# Designing a minibinder against a DUF7683 protein

The target is a DUF7683 domain-containing protein from Mycobacteriaceae.

Target sequence: MWQLEGYNAKTEDLECEIPLPQLDSSGVRQILHIDDDQPIEPFLFEANDPATLNQLLSFSDESINVEPSLTYFLAFSSD

Starting binder: GSSGKYTVSFELDAPPRKAKYLNLGYSKDKPRNRLKLDLEQDGKGNIKRASTKASSEEEAEEIIEIVREKKDYLASYGLILLENFTITQ

Folding the sequences together gives this model.
Amino acid sequence: MWQLEGYNAKTEDLECEIPLPQLDSSGVRQILHIDDDQPIEPFLFEANDPATLNQLLSFSDESINVEPSLTYFLAFSSD
Amino acid sequence: GSSGKYTVSFELDAPPRKAKYLNLGYSKDKPRNRLKLDLEQDGKGNIKRASTKASSEEEAEEIIEIVREKKDYLASYGLILLENFTITQ
């Protein structure tokens, strides 16, 4: 399952995980403009651009406020 | 960040990718933290190295072990692991 991960910019510790149950790999490729023949699951993608972040958050089941102190990444989580 | 005293580095060979980081699972020290591995690209965009920070020599060695365990996983995605690991301070 794809999720957003918020890291503390100073400590680099993971502070938040936001599941994106409505997002599949096809959607990730469309949002990030990645060709179908490129792998995406083994990578972390920066997601700090506000437009990209808000688009990704639309795939969450909950209304989530962005924490401006965090650095966000899009990740594939096997669980 | 300045949280790590050590840099773990190793060589990869792969074509250009949009991402700047590898996701190789989780740290044993901080099980909720991902091993976030920075990718270094050459002038043509090919991936040539990966690196990350570690707070101790023991953590650095654990990271190397995790990367070695993922050799076949990486290869299945077209990332060829070259076993040229370094730990620098």

However plausible they look, all structures and binding effects here are computed, not measured.

## The binder's loops and helix

Problem: Is p.Arg17Pro + p.Arg34Leu bad news for binding?

Solution: Yes, predicted binding suffers. Binder Pro17 keeps target Phe43 but loses Pro39, and uncharged Leu34 cannot form arginine's salt bridge to target Glu5. Either loss could matter, and the starting binder stays.

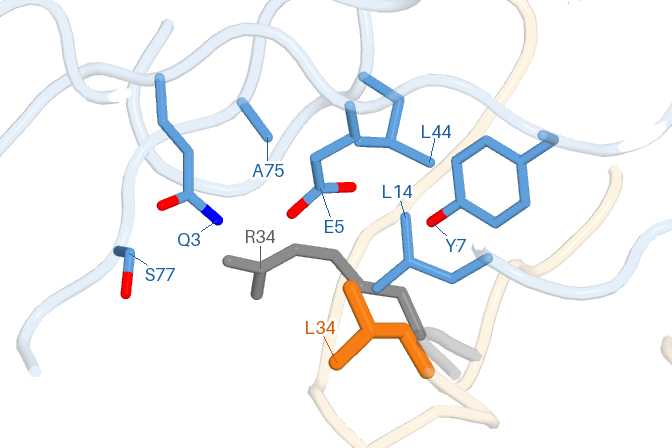
Binder p.Arg34Leu near target Glu5, Tyr7 and Leu14, with the old side chain gray, the new one orange and target residues blue. Throughout, dashed lines are the polar contacts of just the one model drawn; some don't hold up in repeat predictions, and the text doesn't count them.

Problem: Does p.Arg32Glu + p.Asn33Arg + p.Arg34Thr + p.Lys36Glu weaken or strengthen the grip?

Solution: It is predicted to weaken it greatly, leaving no reliable pose. Binder Arg32 and Arg34 originally pair with target Glu17 and Glu5, so swapping positive charge for negative probably suits this acidic patch poorly.

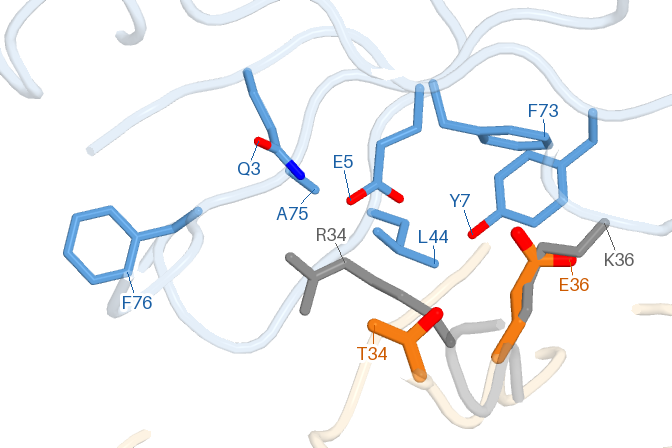
Binder p.Arg34Thr + p.Lys36Glu, laid onto the earlier pose, near target Glu5, Leu44 and Phe73.

Problem: Does p.Arg17Pro + p.Arg34Leu + p.Tyr77Phe undermine the starting binder?

Solution: Yes, in the prediction. Binder Phe77 preserves tyrosine's packing against target Pro39, Glu41 and Pro42, but does not rescue the other substitutions. Binder Leu34 rests on target Tyr7, again without a salt bridge.

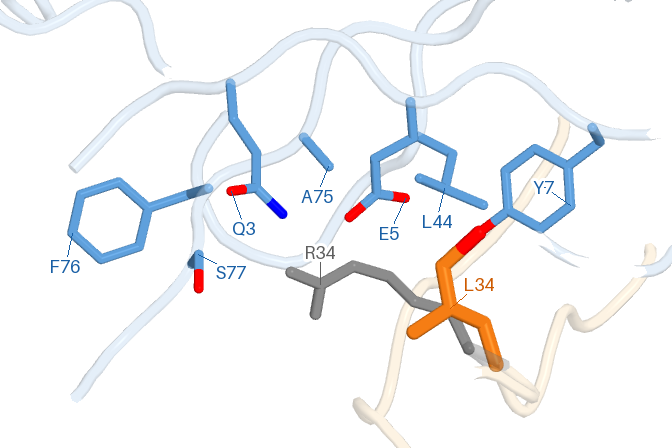
Binder p.Arg34Leu near target Glu5, Tyr7 and Leu44.

Problem: Would p.Pro16Asn + p.Tyr77Phe + p.Leu79Tyr make the binder better?

Solution: Probably not; it is predicted to be far worse, with its placement uncertain. Binder Leu79 normally lies against target Phe43, where tyrosine may be too bulky, though losing the rigid Pro16 could also hurt.

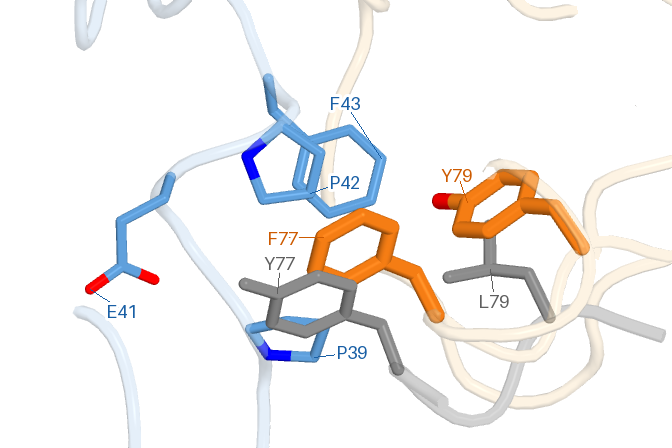
Binder p.Tyr77Phe + p.Leu79Tyr near target Pro39, Pro42 and Phe43.

## Around target Pro42 and Phe43

Problem: Any binding penalty from p.Arg17Trp + p.Tyr26Phe + p.Arg32Lys?

Solution: None; a bonus is predicted, making this the best design so far. Binder Trp17 covers target Gln38 as well as Pro39 and Phe43, a surface that plausibly suits a flat ring. Binder Lys32 lacks arginine's salt bridge to target Glu17, but Lys20 gains one to target Glu46. Binder Phe26 makes no lasting contact.

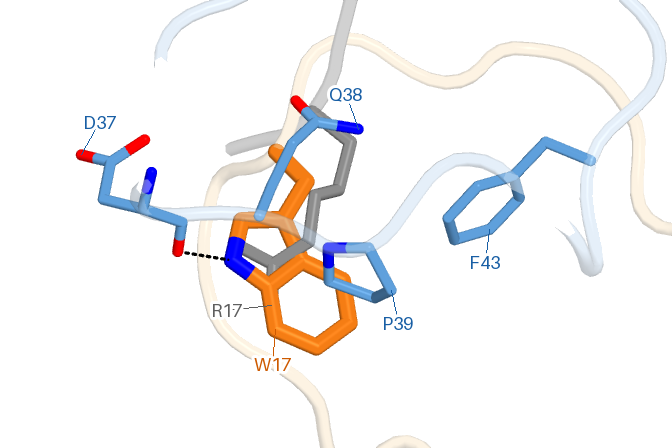
Binder p.Arg17Trp beside target Gln38, Pro39 and Phe43.

Problem: Is p.Tyr21Glu + p.Asn23His + p.Tyr73Leu + p.Leu79Met bad news?

Solution: Yes, predicted binding falls sharply and no dependable pose emerges. Binder Tyr21 and Asn23 ordinarily pair backbone to backbone with target Leu44 and Pro42. Glutamate at 21 removes a packing ring and may repel target Glu46, although the blame cannot be separated.

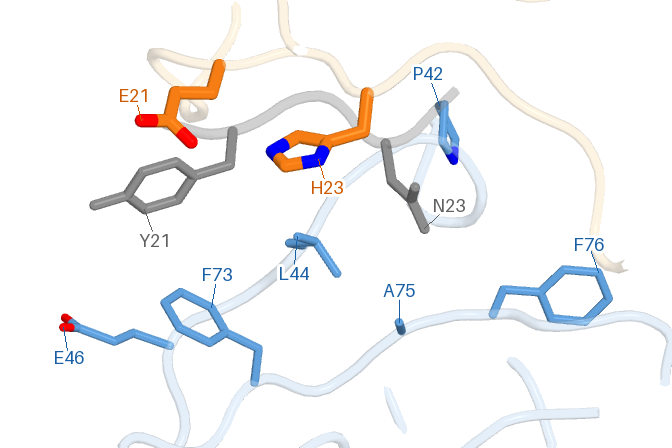
Binder p.Tyr21Glu + p.Asn23His near target Pro42, Leu44, Glu46 and Phe73.

Problem: Does p.Ala19Ile + p.Arg34Asp + p.Tyr73Lys + p.Tyr77Ser loosen or tighten the hold?

Solution: It loosens it drastically in the model, which cannot place the binder with confidence. The binder loses the tyrosine rings covering target Pro42, while Asp34 puts negative charge where arginine paired with target Glu5 and Glu17. Both seem costly.

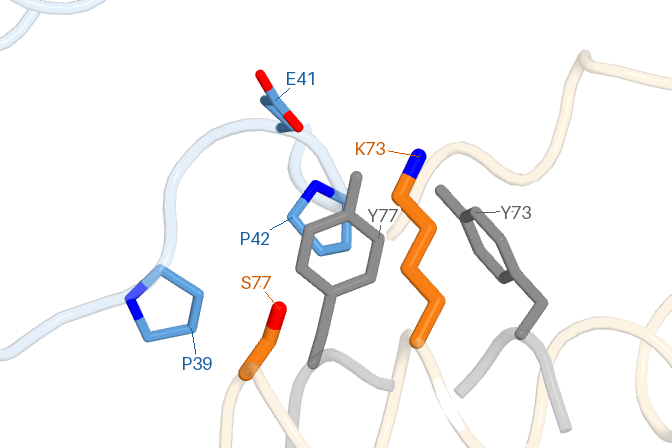
Binder p.Tyr73Lys + p.Tyr77Ser near target Pro39, Glu41 and Pro42.

Problem: Does p.Trp17Tyr + p.Leu37Ala + p.Leu39Ile + p.Asn46Lys undermine the best design so far?

Solution: No, it is predicted to build on it, and is carried forward. Binder Tyr17 keeps tryptophan's contacts, Ile39 still meets target Phe43, and Ala37 and Lys46 have no steady partners. Binder Tyr21 gains a hydrogen bond to target Glu46, and Asn23 one to the backbone of target Phe76. The fit may have settled, but no single substitution earns the credit.

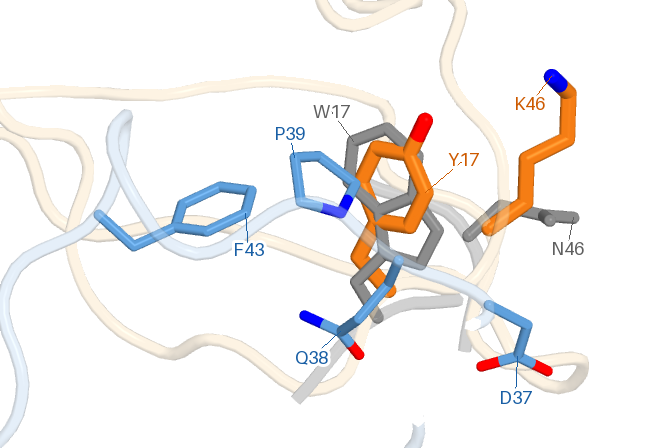
Binder p.Trp17Tyr + p.Asn46Lys, with target Gln38, Pro39 and Phe43.

Problem: Would p.Ala19Glu + p.Ile39Met improve the binder?

Solution: Probably not; the prediction is worse. Binder Glu19 hydrogen-bonds to target Gln38 and touches Phe45, but brings charge beside aromatic rings. Binder Met39 leaves target Phe43, and Lys20 loses its salt bridge, so the gains apparently fall short.

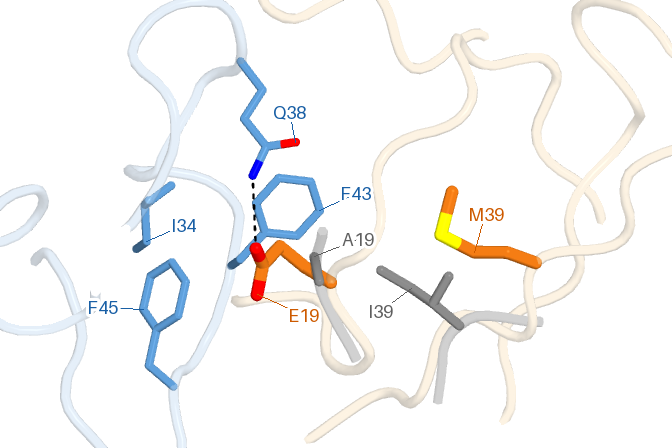
Binder p.Ala19Glu + p.Ile39Met near target Gln38, Phe43 and Phe45.

Problem: Any binding penalty from p.Lys18Arg + p.Leu22Gln?

Solution: None is predicted, and no bonus either, so neither is kept. The pose shifts, and binder Arg18 forms salt bridges with target Asp35 and Asp37. Binder positions 17, 19 and 22 all let go of target Phe43, perhaps cancelling that gain.

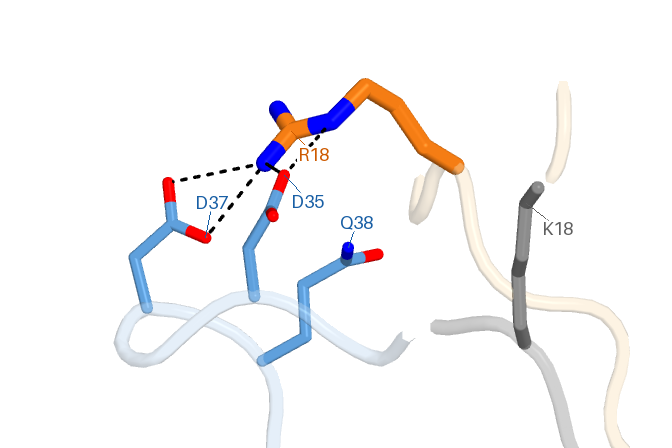
Binder p.Lys18Arg near target Asp35, Asp37 and Gln38, with the old binder laid onto the new pose.

## The paired strand and its flanking loops

Problem: Is p.Tyr21Ala + p.Lys32Arg + p.Arg34Leu bad news for binding?

Solution: Yes, predicted binding drops. In a shifted pose, binder Ala21 still pairs with target Leu44's backbone but is too short to reach Glu46 or Phe73. Binder Leu34 gives up the salt bridge to target Glu5, and Arg32 finds no partner.

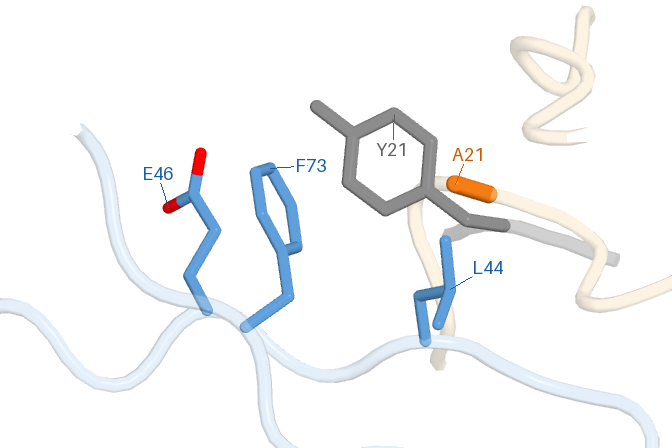
Binder p.Tyr21Ala beside target Leu44, Glu46 and Phe73.

Problem: Does p.Lys18Tyr + p.Tyr21Lys + p.Arg34Met weaken or strengthen the grip?

Solution: It is expected to weaken it. Binder Lys21 reaches target Leu44 and Phe73 but, despite its charge, loses Glu46. Binder Met34 only grazes target Glu5 and Tyr7. Binder Tyr18 keeps the bond to target Gln38, which uses only the binder's backbone.

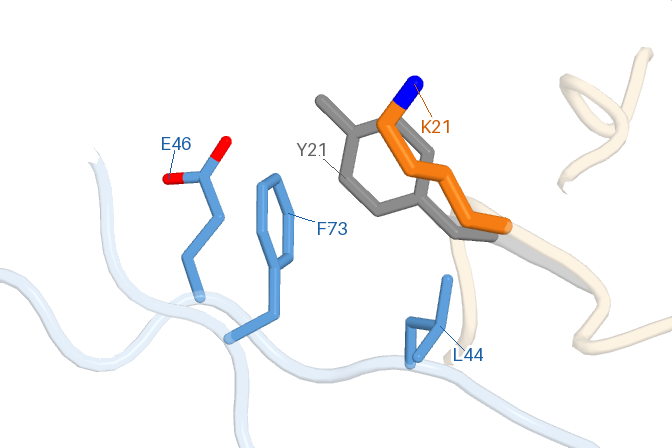
Binder p.Tyr21Lys beside target Leu44, Glu46 and Phe73.

Problem: Does p.Tyr17Phe + p.Lys32Phe undermine the best design so far?

Solution: No, it keeps pace in the prediction, without replacing it. Binder Phe17 covers the same target Gln38, Pro39 and Phe43, suggesting that the ring matters more than the hydroxyl. Binder position 32 goes from a faint contact to none that lasts.

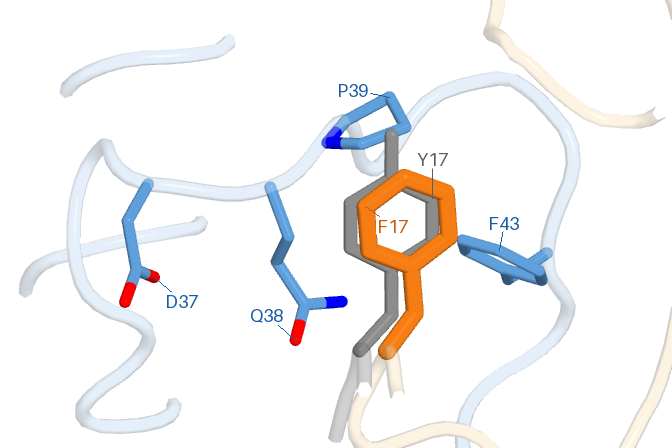
Binder p.Tyr17Phe beside target Gln38, Pro39 and Phe43.

Problem: Would p.Ser27Leu + p.Asn33Gln make the binder better?

Solution: Probably, yes; predicted binding improves and this becomes the best design so far. Direct contacts do not explain it, since binder Leu27 has none that persist and Gln33 merely brushes target Leu14. Elsewhere, binder Asn23 gains a hydrogen bond to target Glu41's backbone, and Arg34 moves from target Glu5 to Glu12, hinting at an indirect effect.

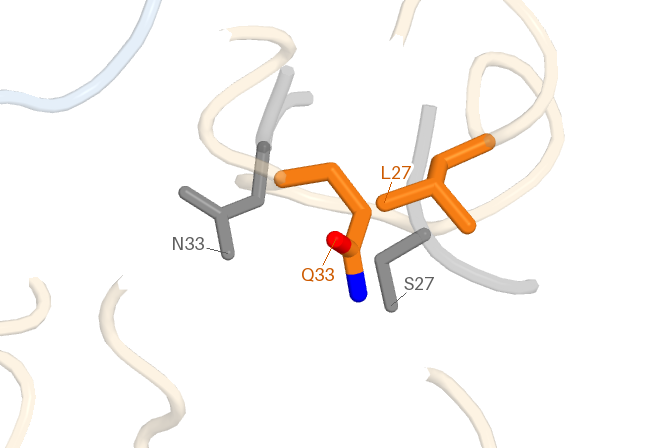
Binder p.Ser27Leu + p.Asn33Gln, with no target residue close enough to draw.

Problem: Any binding penalty from p.Lys18Glu + p.Lys20Tyr + p.Leu22Phe + p.Leu24Tyr?

Solution: Yes, a large predicted one. Binder Tyr20 gains backbone pairing with target Leu44, but Phe22 moves from target Phe43 to Pro42, and Tyr21 loses target Glu46. The added rings may disturb the strand's fit, and losing lysines probably suits an acidic target poorly.

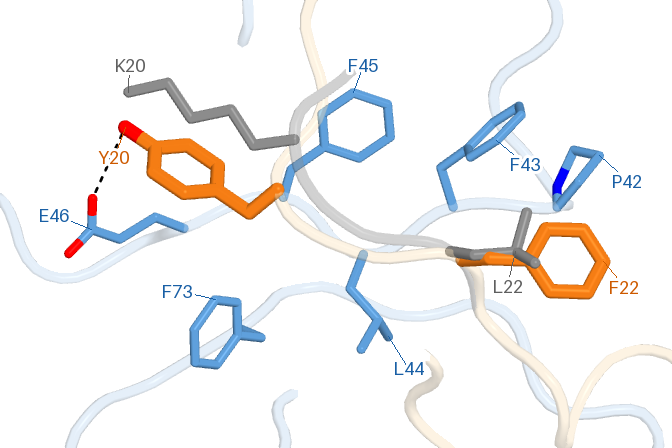
Binder p.Lys20Tyr + p.Leu22Phe along target Pro42, Phe43, Leu44 and Glu46.

Problem: Is p.Leu22Phe + p.Asn23Leu + p.Lys28Asn bad news?

Solution: Yes, predicted binding suffers badly, and the pose moves. Binder Leu23 keeps its backbone pairing but lacks the amide that bonded to the backbones of target Glu41 and Phe76. Binder Asn28 loses the salt bridge to target Glu17, while Phe22 stays on target Phe43. The missing polar links are likely contributors.

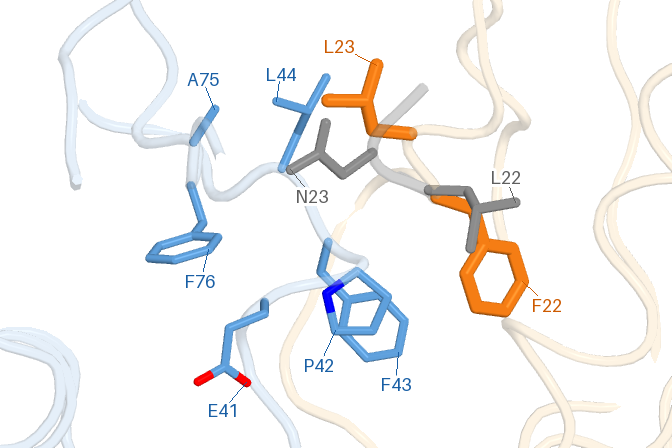
Binder p.Leu22Phe + p.Asn23Leu near target Glu41, Phe43 and Phe76.

Problem: Does p.Tyr21Trp + p.Lys28Arg + p.Lys36Val loosen or tighten the hold?

Solution: It loosens it in the model. Binder Trp21 keeps tyrosine's partners, but the pose shifts and Asn23 loses contacts. Binder Arg28 misses target Glu17, and Val36 keeps only target Leu44, apparently too short for Tyr7 and Phe73.

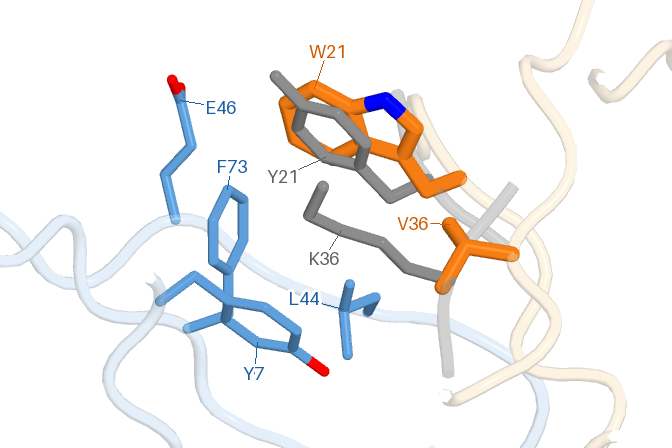
Binder p.Tyr21Trp + p.Lys36Val near target Tyr7, Leu44, Glu46 and Phe73.

## The whole interface

The best design overall combines p.Arg17Tyr + p.Tyr26Phe + p.Ser27Leu + p.Arg32Lys + p.Asn33Gln + p.Leu37Ala + p.Leu39Ile + p.Asn46Lys. It is predicted to bind far better than the starting binder, with a confidently modelled interface.

Final binder: GSSGKYTVSFELDAPPYKAKYLNLGFLKDKPKQRLKADIEQDGKGKIKRASTKASSEEEAEEIIEIVREKKDYLASYGLILLENFTITQ

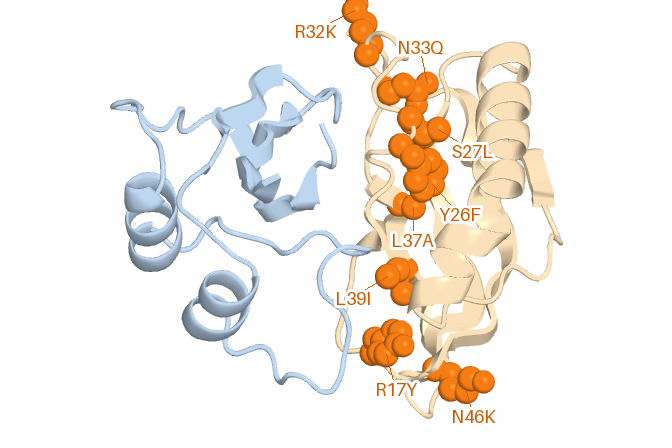
The final complex, with the target pale blue, the binder pale orange and side chains that differ from the start as orange spheres.

The predictions favor a binder strand paired with target Pro42 and Leu44. On it, Tyr21 covers target Leu44, Glu46 and Phe73, and Asn23 supplies an amide for the target's backbone. They also favor nonpolar cover for target Pro39, Pro42 and Phe43: aromatic rings at binder positions 17 and 77, a small Ala19, and aliphatic side chains at 22, 39, 47 and 79.

Long, positive side chains complete the modelled fit, with binder Lys28 and Arg34 facing target Glu17 and Glu12, and Lys36 lying across target Tyr7, Leu44 and Phe73. Because substitutions came in groups, individual preferences remain inferences. The predictions argue against adding acidic residues at the interface, replacing binder Tyr21, Asn23 or Arg34, and crowding the paired strand with larger rings.